# Tuning a nanobody against a bacterial disulfide isomerase

The starting design is a nanobody modelled with its CDR3 loop lying along a strand of the target, a disulfide isomerase/thiol-disulfide oxidase from Gammaproteobacteria (possibly one domain of it). Both the structures and their effects on binding are computed, not measured, and may be mistaken.

Target sequence: MWQKMEKASWILDGKKDAPVVLYVFADPFCPYCKQFWQQARPWVESGKVQLRTLLVGVIKPESPATAAAILAAKDPAKTWHDYEASAGKMKLEVPAFIPRRR

Starting nanobody: QVQLVESGGGLVQAGGSLRLSCAASGFSISVWRMEWYRQAPGKEREGVALISPDGHGTRYADSVKGRFTISRDNAKNTVYLQMNSLKPEDTAVYYCNVRRPASPFLIIRYWGQGTQVTVSA

Predicted structure:
């Protein structure tokens, strides 16, 4: 049904009524994803674009645990924002027991 | 650039009819599924109808089935929503949209600005 995309666990970034919505499948270690995120900032901040990010864990062995750590944070959207703004240099707390996700 | 423009909204009495149009520019609708949504005040956008690229696959929300008909004219790059037997509950801003894969990791969804439909009792 047309609602499948709307029910996924997206990290939302931007205004709800933005005329353009980008559904992004991003790995925490993807350099292109970081570059794309930075390039999108003016459009997101102006209210023209909303990002909906689904974290995936495919690039590195650490990718699933890193994605899970971001999703498990108190504020996943802020954690993802800070992680991407730091170009992935921000340290995340990745306990051995964090369940793997996406 | 890609743009969707809805038109045909207005004020109509219950039991009446309206026909909405969604004119697309900057891309061809011929290969894309097209969708109508609506948003009543204080509610989230909900799906109303969708139509496959060839026009043979249609689906409707239960609340509008039998009353609304989605259609497309690919030569005019336009999608339509015929709304019959209108009820006050159909009062909303109506939006068309398209979702287009841009790469394996990116889907872009474009919304129109919407057209207001108001159905008076």
């Amino acid at each position: 049904m047309w609602q499948k995309m709307e029910k996924a666990s997206w990290i939302l970034d931007g205004k709800k009524d933005a005329p353009v919505v980008l559904y992004v499948f991003a790995d925490p270690f993807c350099p292109y994803c970081k570059q794309f995120w930075q390039q999108a900032r003016p459009w997101v901040e102006s209210g023209k674009v909303q990002l909906r990010t689904l974290l995936v864990g495919v690039i590195k062995p650490e990718s699933p645990a890193t994605a899970a750590a971001i999703l498990a944070a108190k504020d996943p959207a802020k954690t993802w924002h800070d992680y991407e703004a730091s170009a992935g240099k921000m340290k995340l707390e990745v306990p051995a027991f964090i369940p793997r996700r996406r | 650039q890609v743009q969707l423009v809805e038109s045909g909204g207005g004020l109509v009495q219950a039991g009446g009819s309206l026909r909405l149009s969604c004119a697309a520019s900057g891309f061809s609708i011929s290969v894309w599924r097209m969708e109508w949504y609506r948003q009543a005040p204080g509610k989230e956008r909900e799906g109303v109808a969708l139509i496959s690229p060839d026009g043979h696959g249609t689906r409707y929300a239960d609340s509008v089935k039998g009353r609304f008909t989605i259609s497309r004219d690919n030569a005019k790059n336009t999608v339509y929503l015929q709304m019959n037997s209108l009820k006050p509950e159909d009062t909303a801003v109506y939006y068309c949209n398209v979702r287009r894969p841009a790469s394996p990791f990116l889907i872009i969804r474009y919304w129109g600005q919407g057209t207001q439909v108001t159905v008076s009792a």

Residues are numbered sequentially along each chain, without an antibody scheme. The nanobody's Phe105, Ile107, Arg109 and Trp111 form backbone hydrogen bonds with the target's Phe25, Tyr23, Val21 and Pro19, respectively. In CDR2, Leu50 rests on the target's Trp2 and Arg59 on its Met1. Each step mutates the running best nanobody, initially this one, and is compared with it.

## Step 1: Position 109

What happens with tyrosine in place of Arg109? This CDR3 arginine forms a salt bridge with the target's Glu6, packs against Val21 and Tyr23, and hydrogen-bonds to Tyr23, though it lies near the target's like-charged Arg52.

Prediction: The variant is a poorer predicted binder. Tyrosine keeps the backbone bond and Tyr23 packing, but loses the salt bridge, Tyr23 hydrogen bond and Val21 packing. Those apparently outweigh any relief from repulsion.

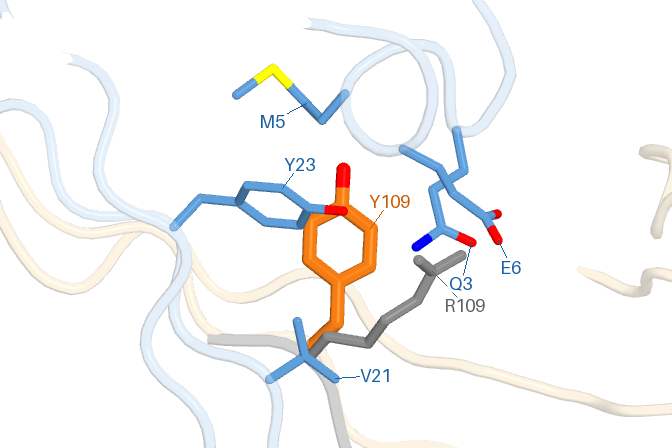
Tyrosine (orange) in place of Arg109 (gray), with target residues in blue, including Glu6, Val21 and Tyr23. In every panel, a dashed line is a polar contact in that particular model; only those that persist from model to model count as bonds in the text.

## Step 2: Position 99

Arg99, in CDR3, only grazes the target's Trp2 and Met5. How does tyrosine fare in its place?

Prediction: The mutation is predicted to be tolerated, with no real change, and is not kept. The ring packs on the target's Met5 and Tyr23, while the nanobody's Ile107 loses its Tyr23 packing, so gain and loss may cancel.

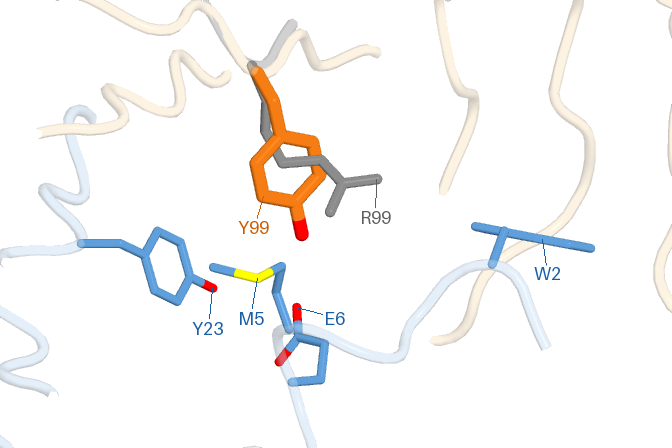
Tyrosine in place of Arg99, near the target's Trp2, Met5 and Tyr23.

## Step 3: Position 105

Phe105, in CDR3, bonds through its backbone to the target's Phe25. What does lysine in its place do?

Prediction: This is predicted to be severely damaging, and no reliable pose emerges. Although lysine offers the same backbone, a flexible, charged chain probably suits the surroundings, the target's Val24 and Tyr32, less than a ring does.

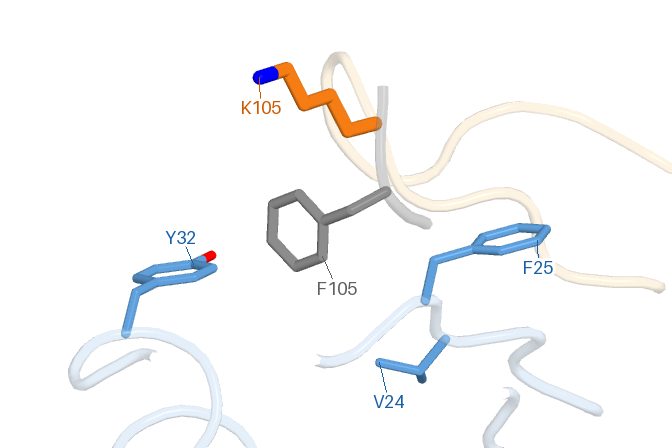
Lysine in place of Phe105, overlaid on the earlier pose by the target's Val24, Phe25 and Tyr32.

## Step 4: Positions 108 and 109

What about valine in place of Ile108, with histidine in place of Arg109? In CDR3, Ile108 packs against the target's Leu22, and Arg109 pairs with its Glu6.

Prediction: The result is a far poorer predicted binder that cannot be confidently placed. Valine is shorter, and histidine is mostly uncharged, so either could weaken the grip.

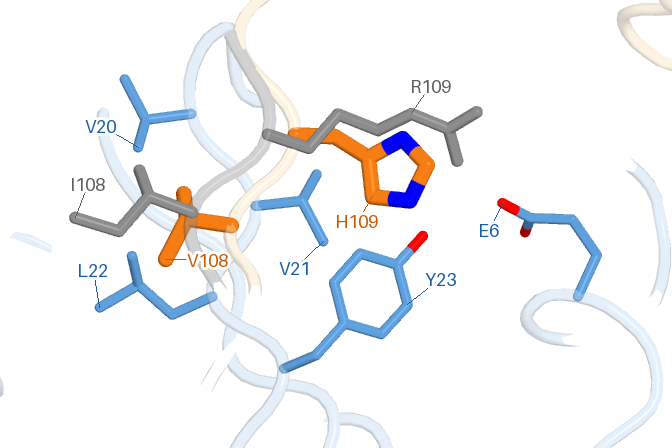
Valine and histidine in place of Ile108 and Arg109, overlaid on the earlier pose by the target's Glu6, Leu22 and Tyr23.

## Step 5: Position 105

How does arginine in place of Phe105 behave, at the backbone link to the target's Phe25?

Prediction: Heavy damage is predicted, with the pose left uncertain. Arginine has a flat end group but, like lysine, seems to bring charge where an aromatic ring fits better.

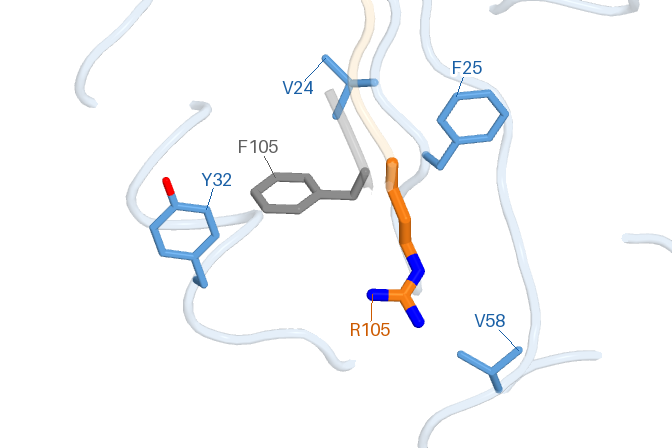
Arginine in place of Phe105, overlaid on the earlier pose by the target's Val24, Phe25, Tyr32 and Val58.

## Step 6: Positions 99 and 108

Arg99 brushes the target's Trp2 and Met5, while Ile108 rests on its Leu22. What follows from lysine in place of Arg99 and threonine in place of Ile108?

Prediction: The pair is predicted to be highly damaging, with no dependable pose. Lysine preserves the charge, making the smaller, more polar threonine a plausible suspect, but neither is tested alone.

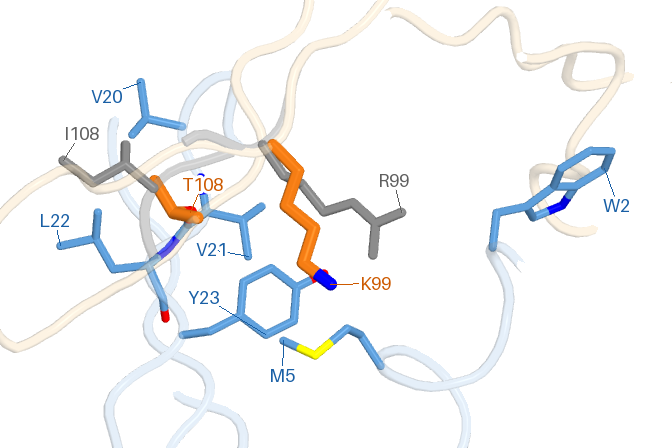
Lysine and threonine in place of Arg99 and Ile108, overlaid on the earlier pose by the target's Trp2, Met5 and Leu22.

## Step 7: Position 106

Leu106, in CDR3, lies against the target's strand residue Leu22 and helix residue Phe36. What if glutamate takes its place?

Prediction: This is a much poorer predicted binder, lacking a trustworthy pose. Pressing a carboxylate against these nonpolar side chains would likely strip its water without supplying a partner.

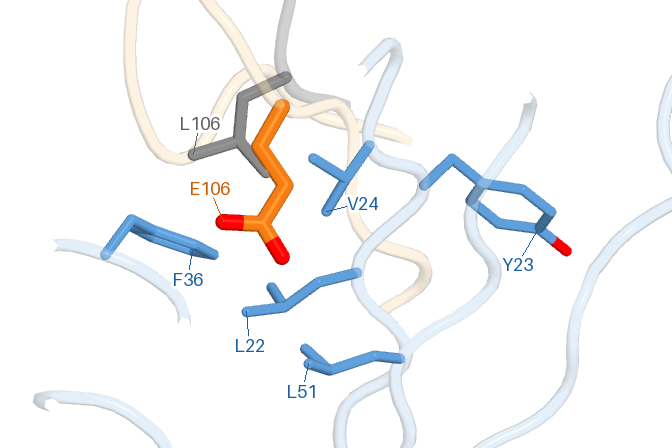
Glutamate in place of Leu106, overlaid on the earlier pose by the target's Leu22, Val24 and Phe36.

## Step 8: Position 49

Framework residue Ala49 makes only glancing contact with the target's Trp2. What does tryptophan in its place bring?

Prediction: The mutation is predicted to be very damaging, and the complex has no convincing arrangement. So faint a contact explains little, though the large ring may crowd the nanobody's own framework.

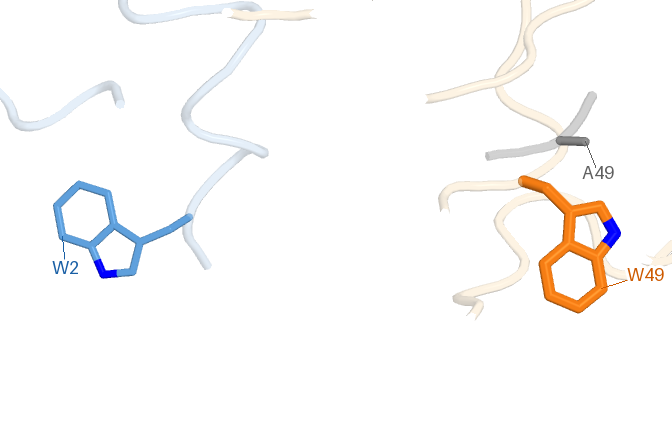
Tryptophan in place of Ala49, with the target's Trp2.

## Step 9: Positions 47 and 105

How do aspartate in place of Gly47 and leucine in place of Phe105 fare together? Framework Gly47 skims the target's Trp2, and Phe105 makes the backbone bond to its Phe25.

Prediction: They give a far poorer predicted binder with no settled pose. The added framework charge, the missing ring or both could be responsible.

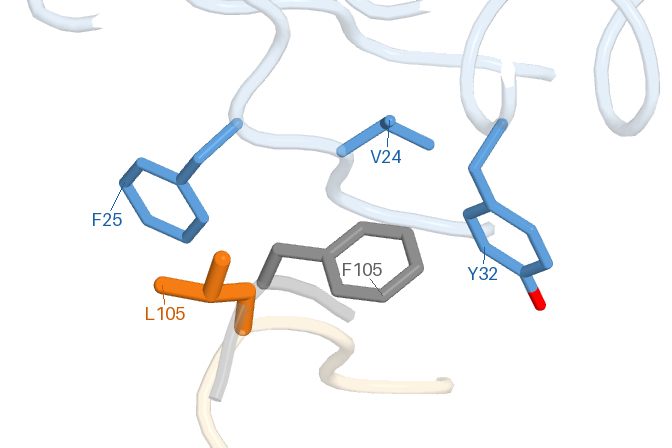
Leucine in place of Phe105, overlaid on the earlier pose by the target's Val24, Phe25 and Tyr32.

## Step 10: Positions 50 and 109

Leu50 packs against the target's Trp2, and Arg109 against its Val21 and Tyr23 while pairing with Glu6. What comes of isoleucine in place of Leu50 and tryptophan in place of Arg109?

Prediction: The combination is predicted to be severely damaging, leaving the placement unclear. Tryptophan cannot form the salt bridge, and isoleucine branches differently from leucine; their effects cannot be separated.

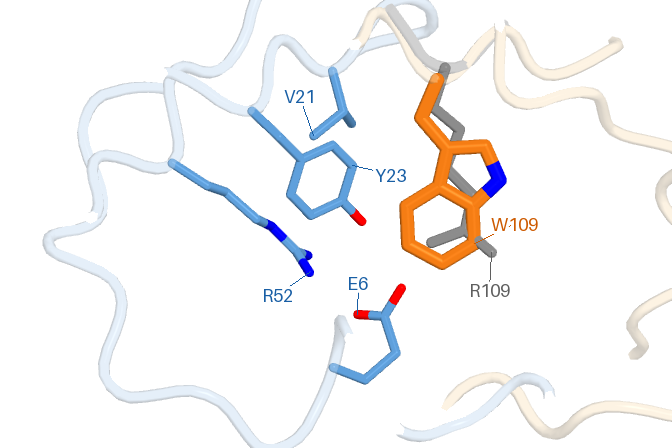
Tryptophan in place of Arg109, overlaid on the earlier pose by the target's Glu6, Val21, Tyr23 and Arg52.

## Step 11: Position 106

What does glutamine do in place of Leu106, which contacts the target's Leu22 and Phe36?

Prediction: The variant is a much poorer predicted binder, without a credible pose. Glutamine is neutral yet fares like glutamate, suggesting that this patch disfavors polarity even without charge.

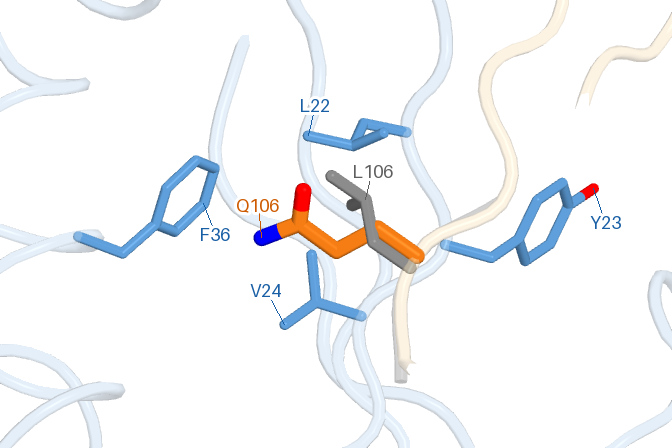
Glutamine in place of Leu106, near the target's Leu22, Val24 and Phe36.

## Step 12: Position 105

And methionine in place of Phe105, the backbone partner of the target's Phe25?

Prediction: It is predicted to be strongly damaging, with no reliable pose. Methionine is nonpolar, so hydrophobicity alone seems insufficient here; a flat, rigid ring may be what matters.

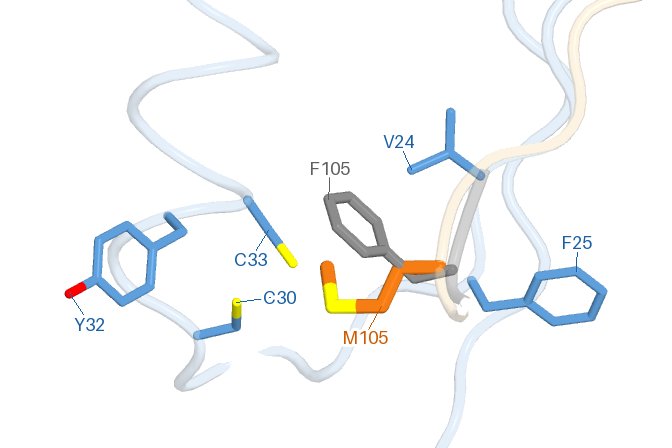
Methionine in place of Phe105, near the target's Val24, Phe25 and Tyr32.

## Step 13: Positions 49 and 99

Ala49 and Arg99 both lightly touch the target's Trp2, and Arg99 also its Met5. What about isoleucine in place of Ala49 and methionine in place of Arg99?

Prediction: The pair is predicted to be advantageous and becomes the running best. Met99 packs on the target's Met5 and Tyr23, while Ile49 still only grazes Trp2. The nanobody's Arg59 gains packing on Trp2, and Arg109 loses its hydrogen bond to Tyr23. The extra packing may help, but this step cannot divide the credit.

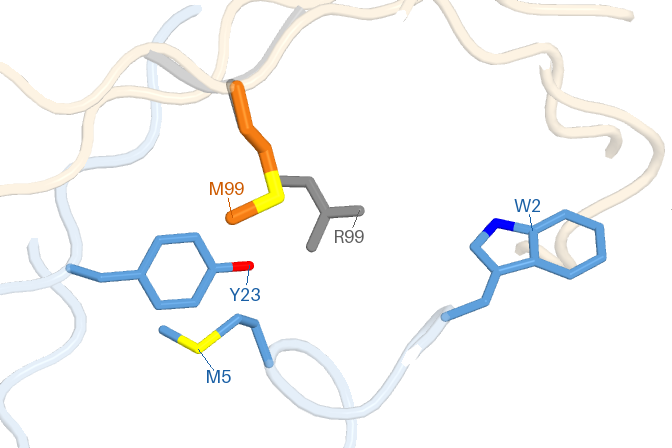
Methionine in place of Arg99, with the target's Trp2, Met5 and Tyr23.

## Step 14: Positions 48 and 110

What follows from aspartate in place of Val48 and phenylalanine in place of Tyr110? Framework Val48 hardly reaches the target's Trp2, while CDR3's Tyr110 packs against its Val20.

Prediction: The design is a far poorer predicted binder, and its pose is uncertain. Position 48 usually faces an antibody's core, where charge is costly, though the lost tyrosine hydroxyl could also matter.

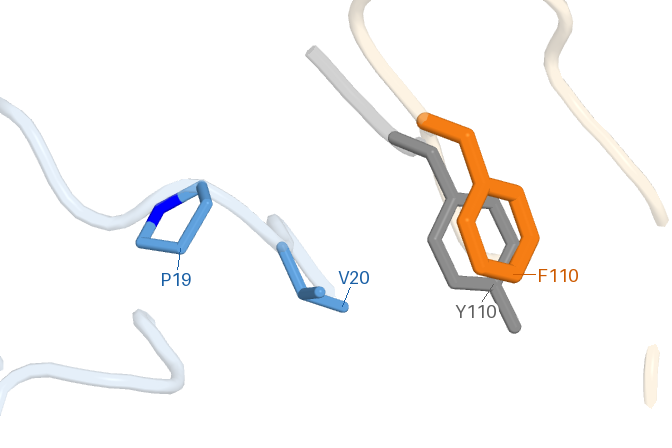
Phenylalanine in place of Tyr110, beside the target's Pro19 and Val20.

## Step 15: Position 49

Ile49 sits at the fringe of the target's Trp2. What does alanine in its place do, with Met99 retained?

Prediction: The reversal is predicted to be damaging, so Ile49 stays. Alanine touches Trp2 just as faintly, and Arg109 even regains its hydrogen bond to the target's Tyr23. Isoleucine therefore contributes in a way the contacts do not explain, perhaps by filling framework space that tryptophan would overfill.

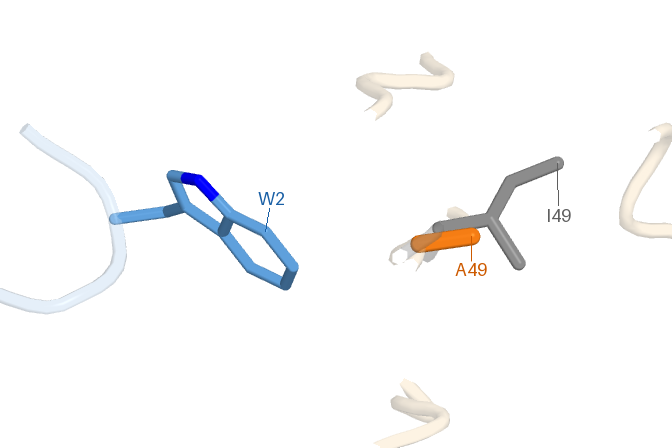
Alanine in place of Ile49, with the target's Trp2.

## Step 16: Position 46

Framework Glu46 just brushes the target's Gln3. How does aspartate fare in its place?

Prediction: This is a better predicted binder and the new running best. Asp46 remains marginal to Gln3, but the nanobody's Glu44 gains a salt bridge with the target's Lys16, so the benefit may be indirect.

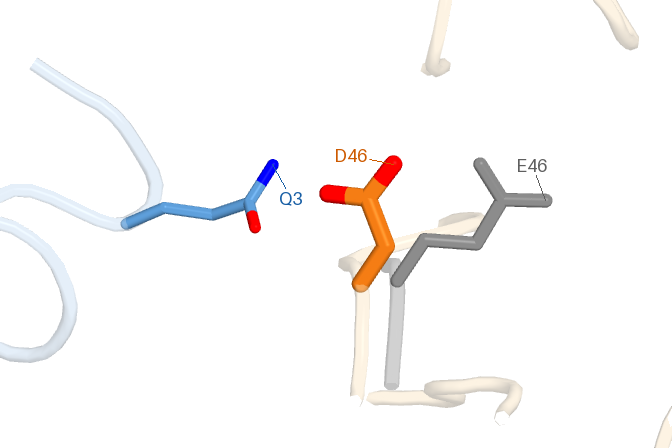
Aspartate in place of Glu46, with the target's Gln3.

## Step 17: Position 105

What happens with tryptophan in place of Phe105, whose backbone bonds to the target's Phe25?

Prediction: The mutation is predicted to be advantageous and is kept. Trp105 preserves that bond and packs against the target's Val24, Tyr32 and Phe36, although the salt bridge from Glu44 to the target's Lys16 disappears. The broader ring probably spans strand and helix in a way the nonaromatic replacements cannot.

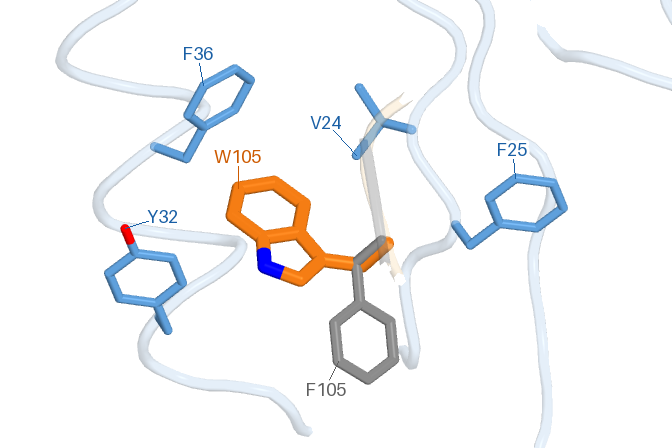
Tryptophan in place of Phe105, with the target's Val24, Phe25, Tyr32 and Phe36.

## What this target wants

The best design carries Asp46, Ile49, Met99 and Trp105. It is a far better predicted binder than the start, with a confidently modelled interface.

Final nanobody: QVQLVESGGGLVQAGGSLRLSCAASGFSISVWRMEWYRQAPGKERDGVILISPDGHGTRYADSVKGRFTISRDNAKNTVYLQMNSLKPEDTAVYYCNVMRPASPWLIIRYWGQGTQVTVSA

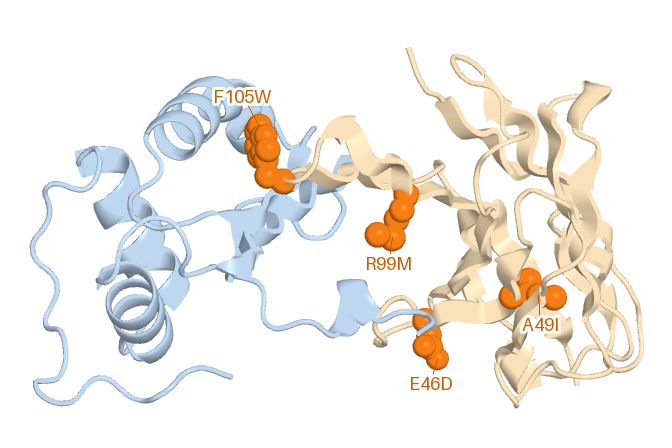
The final complex, with the target pale blue, the nanobody pale orange and the changed side chains as orange spheres.

The predictions favor a CDR3 whose backbone pairs with the target from Pro19 to Phe25. On the nanobody, they favor a large aromatic at 105, nonpolar leucine at 106 against the target's Leu22 and Phe36, and arginine at 109 to reach its Glu6. Ile107, Ile108, Tyr110 and Trp111 complete the packing, though none is tested alone. Away from that stretch, the favored design has Met99 on the target's Met5, with Leu50 and Arg59 on its Trp2. Framework Ile49 and Asp46 help for less certain reasons.

The predictions argue against nonaromatic residues at 105, polar ones at 106, tyrosine at 109 and tryptophan at 49. Shrinking Ile108 or placing aspartate at 47 or 48 also looks risky, but that evidence comes only from paired mutations.